# A nanobody against a Ramlibacter tautomerase family protein

Target, a Ramlibacter tautomerase family protein (possibly one domain): MPYVRIELPPVVSKEAAHRIGDAVHEAMVETIAVPPDDKFQLITQHPAGAIVCTPEYLGVKHTERALFIQIFLAPGRTLQQKRALYAMVARDVARAADVSPSDVLISLVETLRENWSFGDGIAHYTL

Starting nanobody: EVQLQASGGGLVQAGGSLRLSCAASGSTSDISSMAWYRQSPGKERELVAKSVFGLTIYADSVKGRFTISNDAAKNTVDLQMNSLKPEDTAVYYCNARVRRVTPRDYTRRHVWGQGTQVTVSS

Predicted structure:
């Protein structure tokens, strides 16, 4: 069950933030087999100066409109699924945020099943 | 607006092959995935194969026999059907999932092509 953090620059409106959250979730449903009802998101809009992104990395140019998406998920997805996830998220989030796809930065954090608790202090994925 | 044109169906003997083709036109930049579905008489329409940003997904009943391929330059998706069985007899439908995403709007819909008959004789 994935858990998502979405870190947005100040230029992204609260209305667009909801569209971005929906875009990320739909991409996860379509590319990495997340159940449609398994939506867990933290969306944070940061003040100016709080997001620091290098102007260029690995041939990709970034602007002050850069945003970061971190997706926590159990292991087992393929490289092909991950590549499709990155491509779909970048296209749809860029459109929802009105930014370049180059300003959409993504990191996946694979987290062992024993490292999840969904409340009540229980390790739910070990039951 | 997206329109889909499907072609390539017909009659073939068991063990034979067919290739279906689907061409998309219109607002093709809004397409997020293309797929082939099929429907046999008295049954519900079922997914056969899907392509989403380079990822391919197949129904268990066709894995290893069917191959979906995408030509982004032509906006086409093809279904190569090998080792055909009588159970593969159905009307095959091309489908596109269209998603329009802007800062103010998020809409999605399915667009369907006309069905094409595939008949596999024993």
């Amino acid at each position: 069950m994935p858990y998502v953090r979405i870190e947005l620059p100040p230029v992204v409106s609260k209305e667009a933030a909801h569209r971005i959250g929906d875009a990320v979730h739909e991409a996860m449903v379509e590319t990495i087999a997340v159940p449609p009802d398994d939506k867990f998101q933290l969306i944070t809009q940061h003040p100016a100066g709080a997001i620091v992104c290098t102007p260029e990395y690995l041939g990709v140019k970034h602007t002050e409109r850069a945003l970061f998406i971190q997706i926590f998920l159990a292991p087992g997805r393929t490289l092909q699924q991950k590549r499709a996830l990155y491509a779909m998220v970048a296209r749809d989030v860029a459109r929802a945020a009105d930014v370049s796809p180059s300003d959409v930065l993504i990191s996946l954090v694979e987290t062992l099943r024993e490292n999840w608790s969904f409340g009540d202090g229980i390790a739910h994925y070990t039951l | 607006e997206v329109q889909l044109q499907a072609s390539g169906g017909g009659l073939v003997q068991a063990g034979g092959s067919l290739r279906l083709s689907c061409a998309a036109s219109g607002s093709t930049s809004d397409i997020s995935s293309m797929a082939w579905y099929r429907q046999s008489p008295g049954k519900e329409r079922e997914l056969v194969a899907k392509s989403v940003f380079g990822l391919t997904i197949y129904a268990d009943s066709v894995k290893g026999r069917f191959t979906i391929s995408n030509d982004a330059a032509k906006n086409t998706v093809d279904l190569q059907m090998n080792s055909l069985k009588p159970e593969d007899t159905a009307v095959y439908y091309c489908n596109a999932r269209v998603r329009r995403v802007t800062p103010r709007d998020y809409t999605r819909r399915h667009v369907w092509g006309q069905g094409t008959q595939v008949t596999v004789s024993s």

The site is mostly helical, and numbering is sequential along each chain. Binder CDR1 meets target R91 and R95, while CDR2 covers a largely nonpolar patch around target A84, A87 and M88. CDR3 reaches target D22, E26, D92 and A96.

All structures are computed, and every statement about binding is a prediction from a modeled interface, not a measurement. Each variant is built on and compared with the template, the best design so far.

## I31E

Under I31E, predicted binding is far worse, with no reliable pose. In CDR1, I31 hydrogen bonds to target R91 through its backbone. Glutamate has the same backbone, so that contact does not explain the loss.

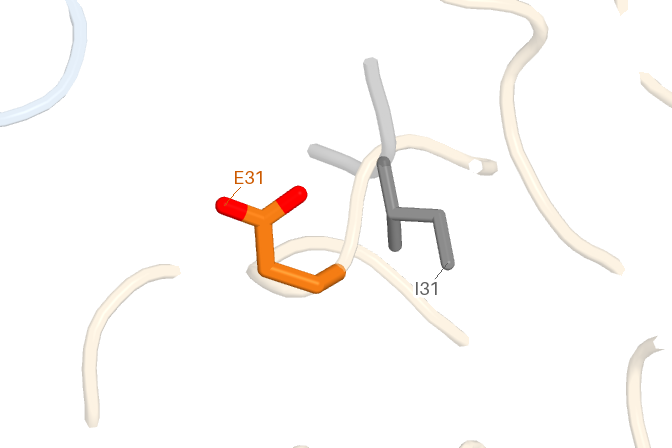
I31E, with no target residue near enough to draw; close-ups show old side chains gray, new ones orange and target residues blue. Here and below, any dashes link polar atoms that lie close in one sampled model; the discussion ignores those that don't recur across predictions.

## K50R

If we introduce K50R, we expect looser binding. The CDR2 lysine forms a salt bridge with target E30, which arginine only grazes. Charge is conserved, so side-chain geometry probably matters.

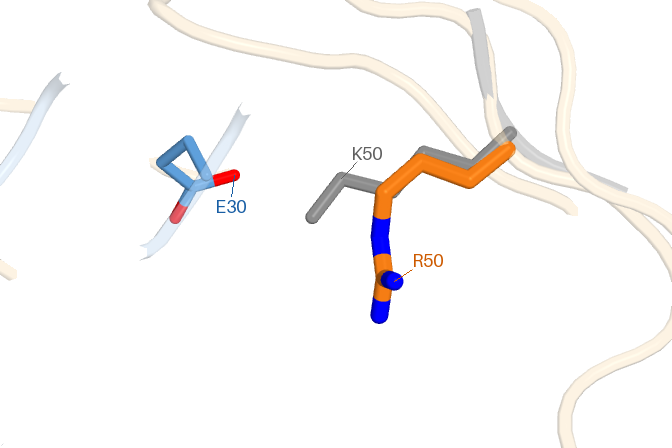
K50R beside target E30.

## V101D

Given V101D, the binder is predicted to bind worse. In CDR3, valine rests against target D92 and A96, whereas aspartate finds no stable contact, plausibly repelled by D92. Binder R97 also loses its salt bridge to target E26.

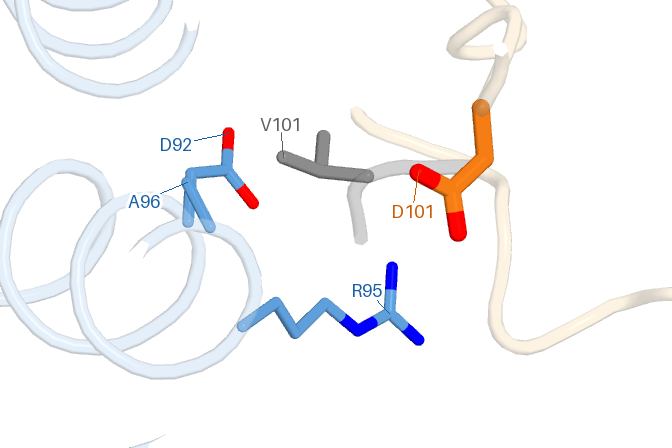
V101D with target D92, R95 and A96.

## L55F and R104L

With L55F and R104L, predicted affinity falls sharply and no convincing pose emerges. In the template, CDR2's L55 lies against target T31, Q80 and Q81, while CDR3's R104 skims target E15 and R19. Either added bulk or lost charge could be responsible.

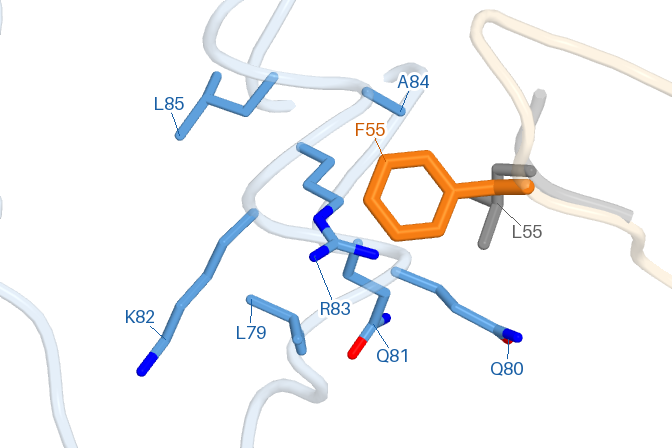
L55F laid onto the template's pose, with target L79 through L85.

## S29T, V52F and R97T

Under S29T, V52F and R97T, modeled binding is much worse and the pose uncertain. In the template, S29 has backbone hydrogen bonds to target R91 and R95, and R97 a salt bridge to target E26. A ring replacing V52 might crowd nearby target T31 and M88, but the effects cannot be separated.

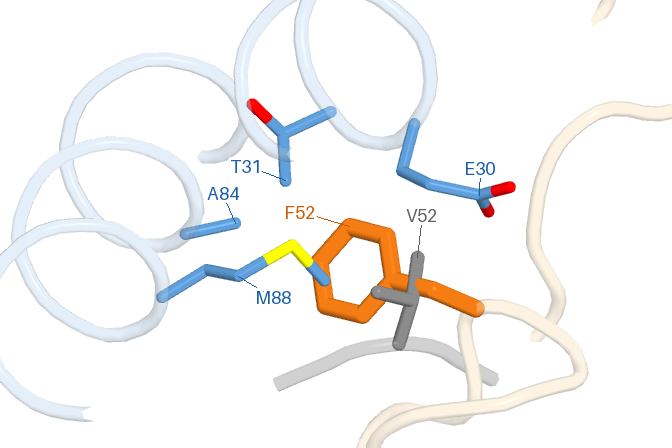
V52F with target E30, T31, A84 and M88.

## F53S

If we introduce F53S, we predict far looser binding, without a dependable pose. The CDR2 ring covers target A84, A87, M88 and R91. Small, polar serine cannot replace that surface, which suggests F53 is a hydrophobic anchor.

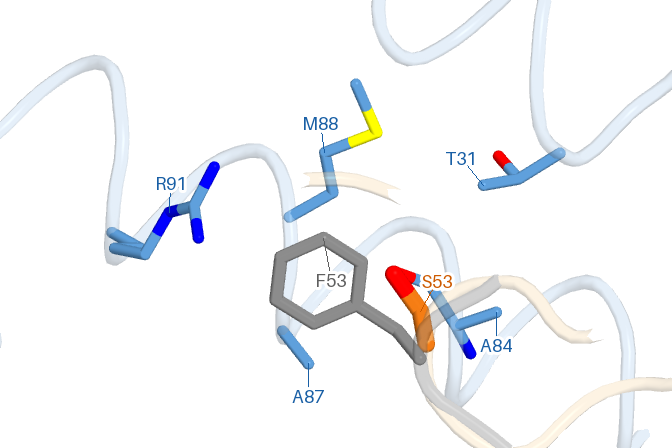
F53S laid onto the template's pose, with target T31, A84, A87, M88 and R91.

## S32N

Given S32N, the binder is expected to bind less well. Serine in CDR1 only brushes target M88 and R91; asparagine presses against the first and hydrogen bonds to the second. Binder R99 loses its contact with M88, however, perhaps offsetting those gains.

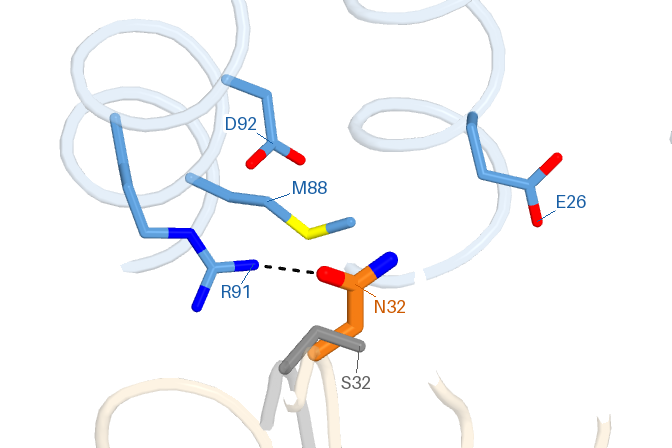
S32N with target E26, M88, R91 and D92.

## V101F

With V101F, predicted affinity rises, and this variant becomes the template. The ring trades valine's contacts with target D92 and A96 for target A23 and E26. Binder T102 gains a backbone hydrogen bond to target R19 and rests on target R95. This resettling of CDR3 apparently outweighs losing the salt bridge from binder R97 to target E26.

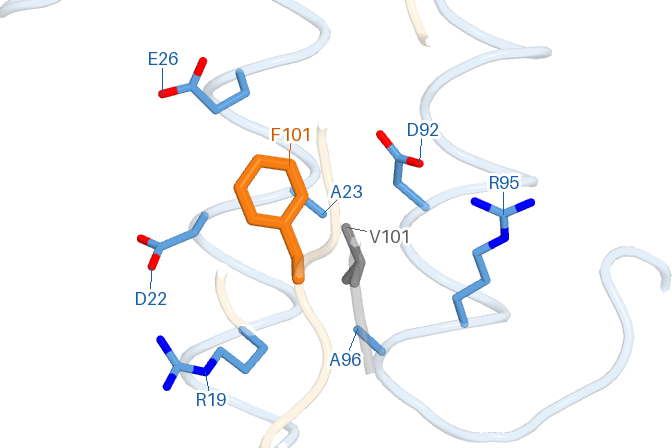
V101F with target R19, D22, A23, E26, D92, R95 and A96.

## L55M and I57T

Under L55M and I57T, both in CDR2, predicted binding is worse. Methionine keeps leucine's contacts with target T31, Q80 and Q81 but loses target A84. Threonine gives up isoleucine's marginal contact with target E30. Poorer packing at either position could account for the decline.

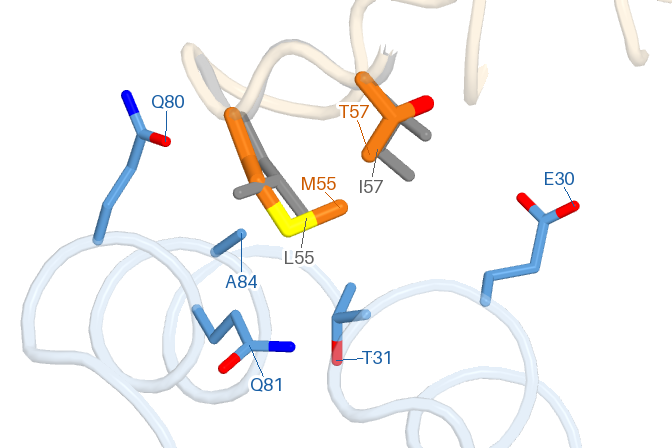
L55M and I57T with target E30, T31, Q80, Q81 and A84.

## S29Y, F53S and R108K

If we introduce S29Y, F53S and R108K, we expect much looser binding, and the model finds no trustworthy pose. The mutations touch the CDR1 backbone bonds, the CDR2 ring and a CDR3 salt bridge to target E26. F53S alone is similarly damaging, so little can be inferred about the others.

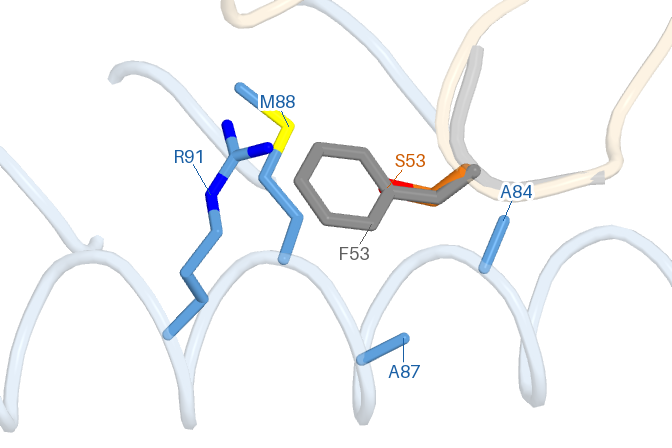
F53S with target A84, A87, M88 and R91.

## S32H and Y106R

Given S32H and Y106R, the binder is predicted to bind far worse, with no clear pose. In CDR3, Y106 lies against target R19 and D22 and hydrogen bonds to D22. Arginine might be repelled by R19, or histidine might crowd target M88 and R91.

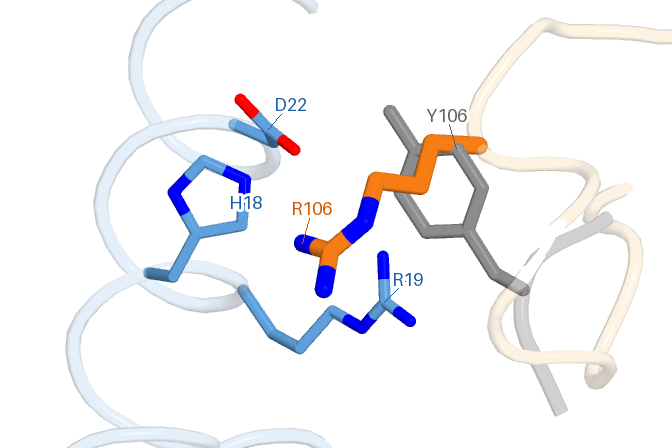
Y106R laid onto the template's pose, with target H18, R19 and D22.

## S29E and F101E

With S29E and F101E, computed affinity falls steeply and the pose shifts. Binder E29 loses serine's backbone bonds to target R91 and R95, despite its complementary charge. Binder E101 holds no lasting contact where the ring met target A23 and E26. As with V101D, an acid seems ill suited to these acidic surroundings.

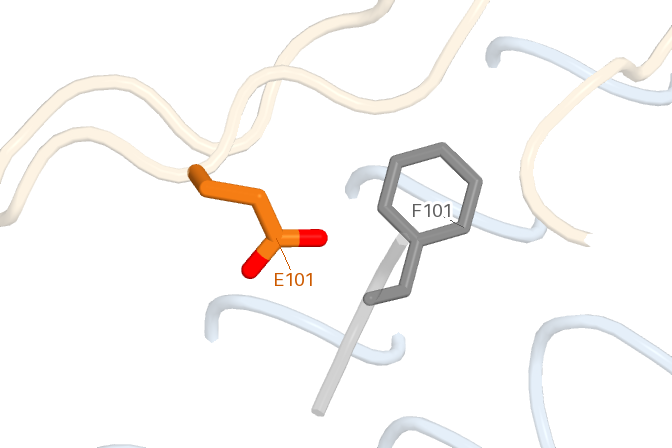
F101E, with the old binder laid onto the new pose and no target residue near enough to draw.

## S29N and R99T

Under S29N and R99T, predicted binding is better, and both mutations enter the template. Asparagine preserves the backbone bonds to target R91 and R95. Threonine gives up R99's salt bridges to target E26 and E30, but binder R97 regains E26, and binder F101 moves onto target D22 and A96. CDR3 may fit better with less crowding, though neither mutation is tested alone.

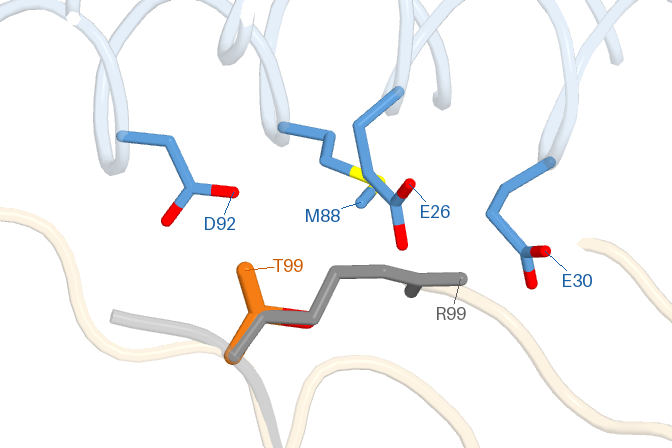
R99T with target E26, E30, M88 and D92.

## F53Y and R97Q

If we introduce F53Y and R97Q, we predict far looser binding. Tyrosine keeps the ring's contacts and adds a hydrogen bond to target R91, while neutral glutamine loses R97's salt bridges to target E26 and E30. Lost charge is a plausible cause, but the new hydroxyl may contribute, since binder N29 also loses its bond to target R95.

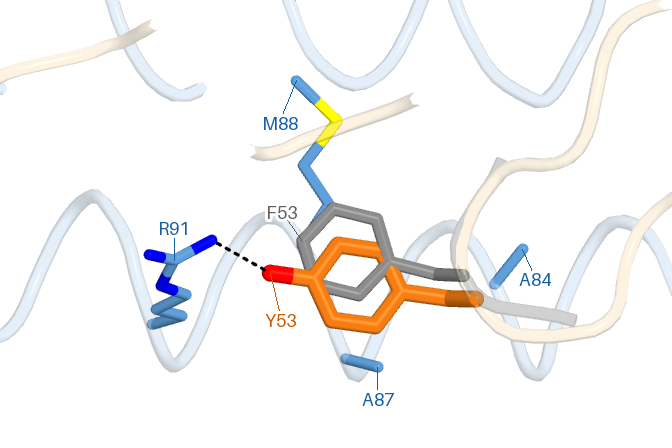
F53Y with target A84, A87, M88 and R91.

## F53W, F101W and D105W

Given F53W, F101W and D105W, the binder is expected to bind much worse. W53 covers the same patch as phenylalanine, W101 leaves target D22, A23 and D92 while resting on target R95 and A96, and W105 makes only glancing contact. Binder N29 loses its backbone bonds, suggesting that the combined bulk unsettles CDR1.

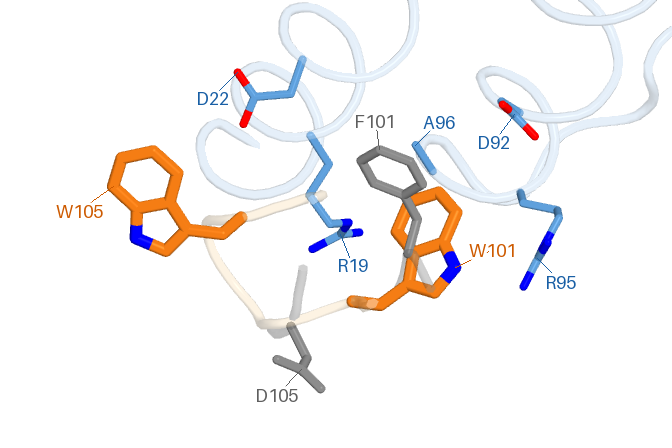
F101W and D105W with target R19, D22, D92, R95 and A96, the old binder laid onto the new pose.

## F53A, R97K and P103S

With F53A, R97K and P103S, predicted affinity drops sharply. Lysine keeps the salt bridges to target E26 and E30, and serine swaps proline's contact with target A96 for a backbone bond to target R19. Alanine reaches only target A84, and binder N29 and I31 lose their backbone bonds. Given the F53S result, the missing ring is the likeliest cause.

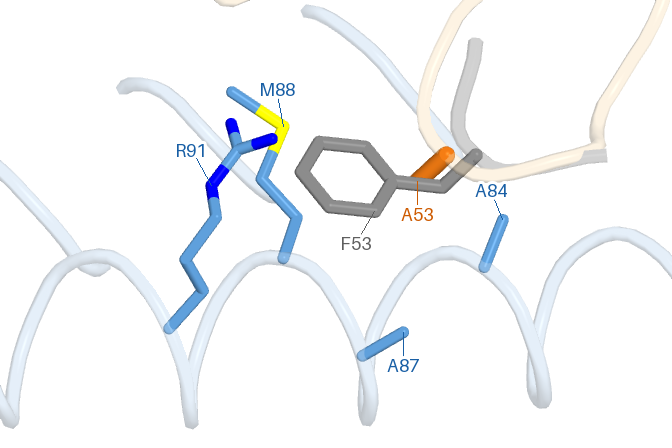
F53A with target A84, A87, M88 and R91.

## D30S and F101L

Under D30S and F101L, modeled binding is worse. Serine removes CDR1's salt bridge to target R95. Leucine retains target D92 and A96 but loses target D22 and A23. Binder R97 also loses its bridge to target E30, so weaker charge pairing may contribute.

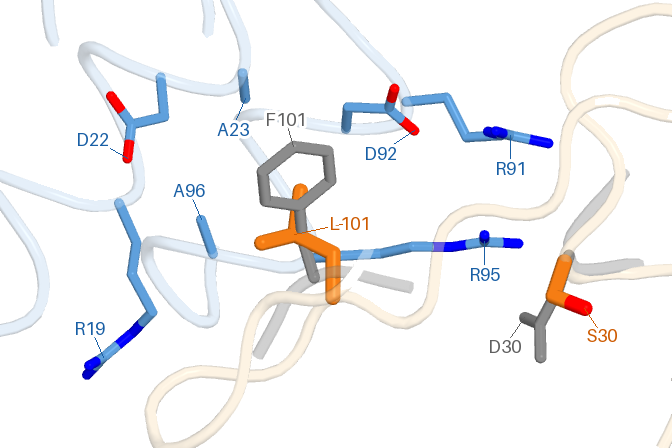
F101L and D30S with target R19, D22, A23, R91, D92, R95 and A96.

## R97K, F101V and Y106F

If we introduce R97K, F101V and Y106F, we expect tighter binding, and all three are kept. Lysine maintains the salt bridges to target E26 and E30. Valine retains only target D92 and A96, while F106 adds target E26 to tyrosine's contact with D22. The ring at 106 may compensate for the one removed at 101, but no single mutation can be credited.

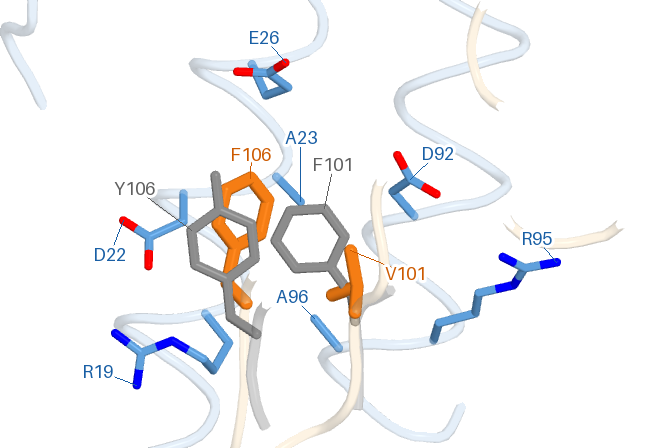
F101V and Y106F with target R19, D22, A23, E26, D92, R95 and A96.

## The resulting design

This last variant is the best overall, with a confidently modeled interface and far better predicted binding than the start. It carries S29N, R97K, R99T and Y106F, with position 101 back to valine.

Final nanobody: EVQLQASGGGLVQAGGSLRLSCAASGSTNDISSMAWYRQSPGKERELVAKSVFGLTIYADSVKGRFTISNDAAKNTVDLQMNSLKPEDTAVYYCNAKVTRVTPRDFTRRHVWGQGTQVTVSS

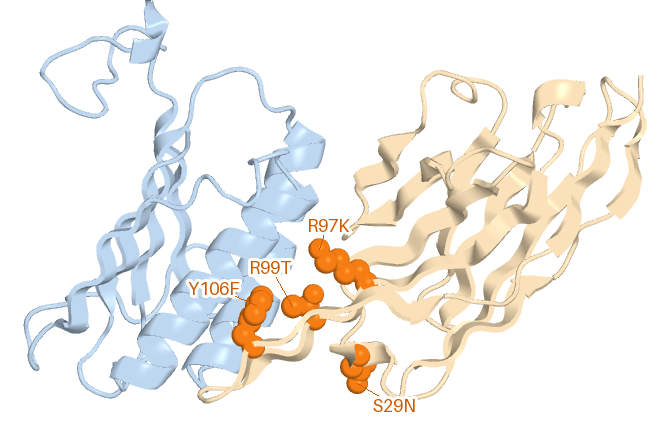
The final complex, with the target pale blue, the binder pale orange and side chains differing from the start as orange spheres.

## What this target wants

The predictions favor phenylalanine at binder position 53, covering target A84, A87, M88 and R91, with leucine at 55 beside it. They favor a CDR1 that keeps backbone bonds from positions 29 and 31 to the target's arginines, with binder D30 paired to target R95.

Target E26 and E30 are best met by positive side chains: lysine at binder position 50, lysine or arginine at 97, and arginine at 108. Position 99 can do without its charge. Binder position 101 suits valine or phenylalanine, depending on its neighbors, and 106 suits an aromatic ring against target D22.

The models argue against small residues at binder position 53, acids at 101, glutamate at 31, arginine at 50 and asparagine at 32. An added hydrogen bond is not enough on its own to improve predicted binding.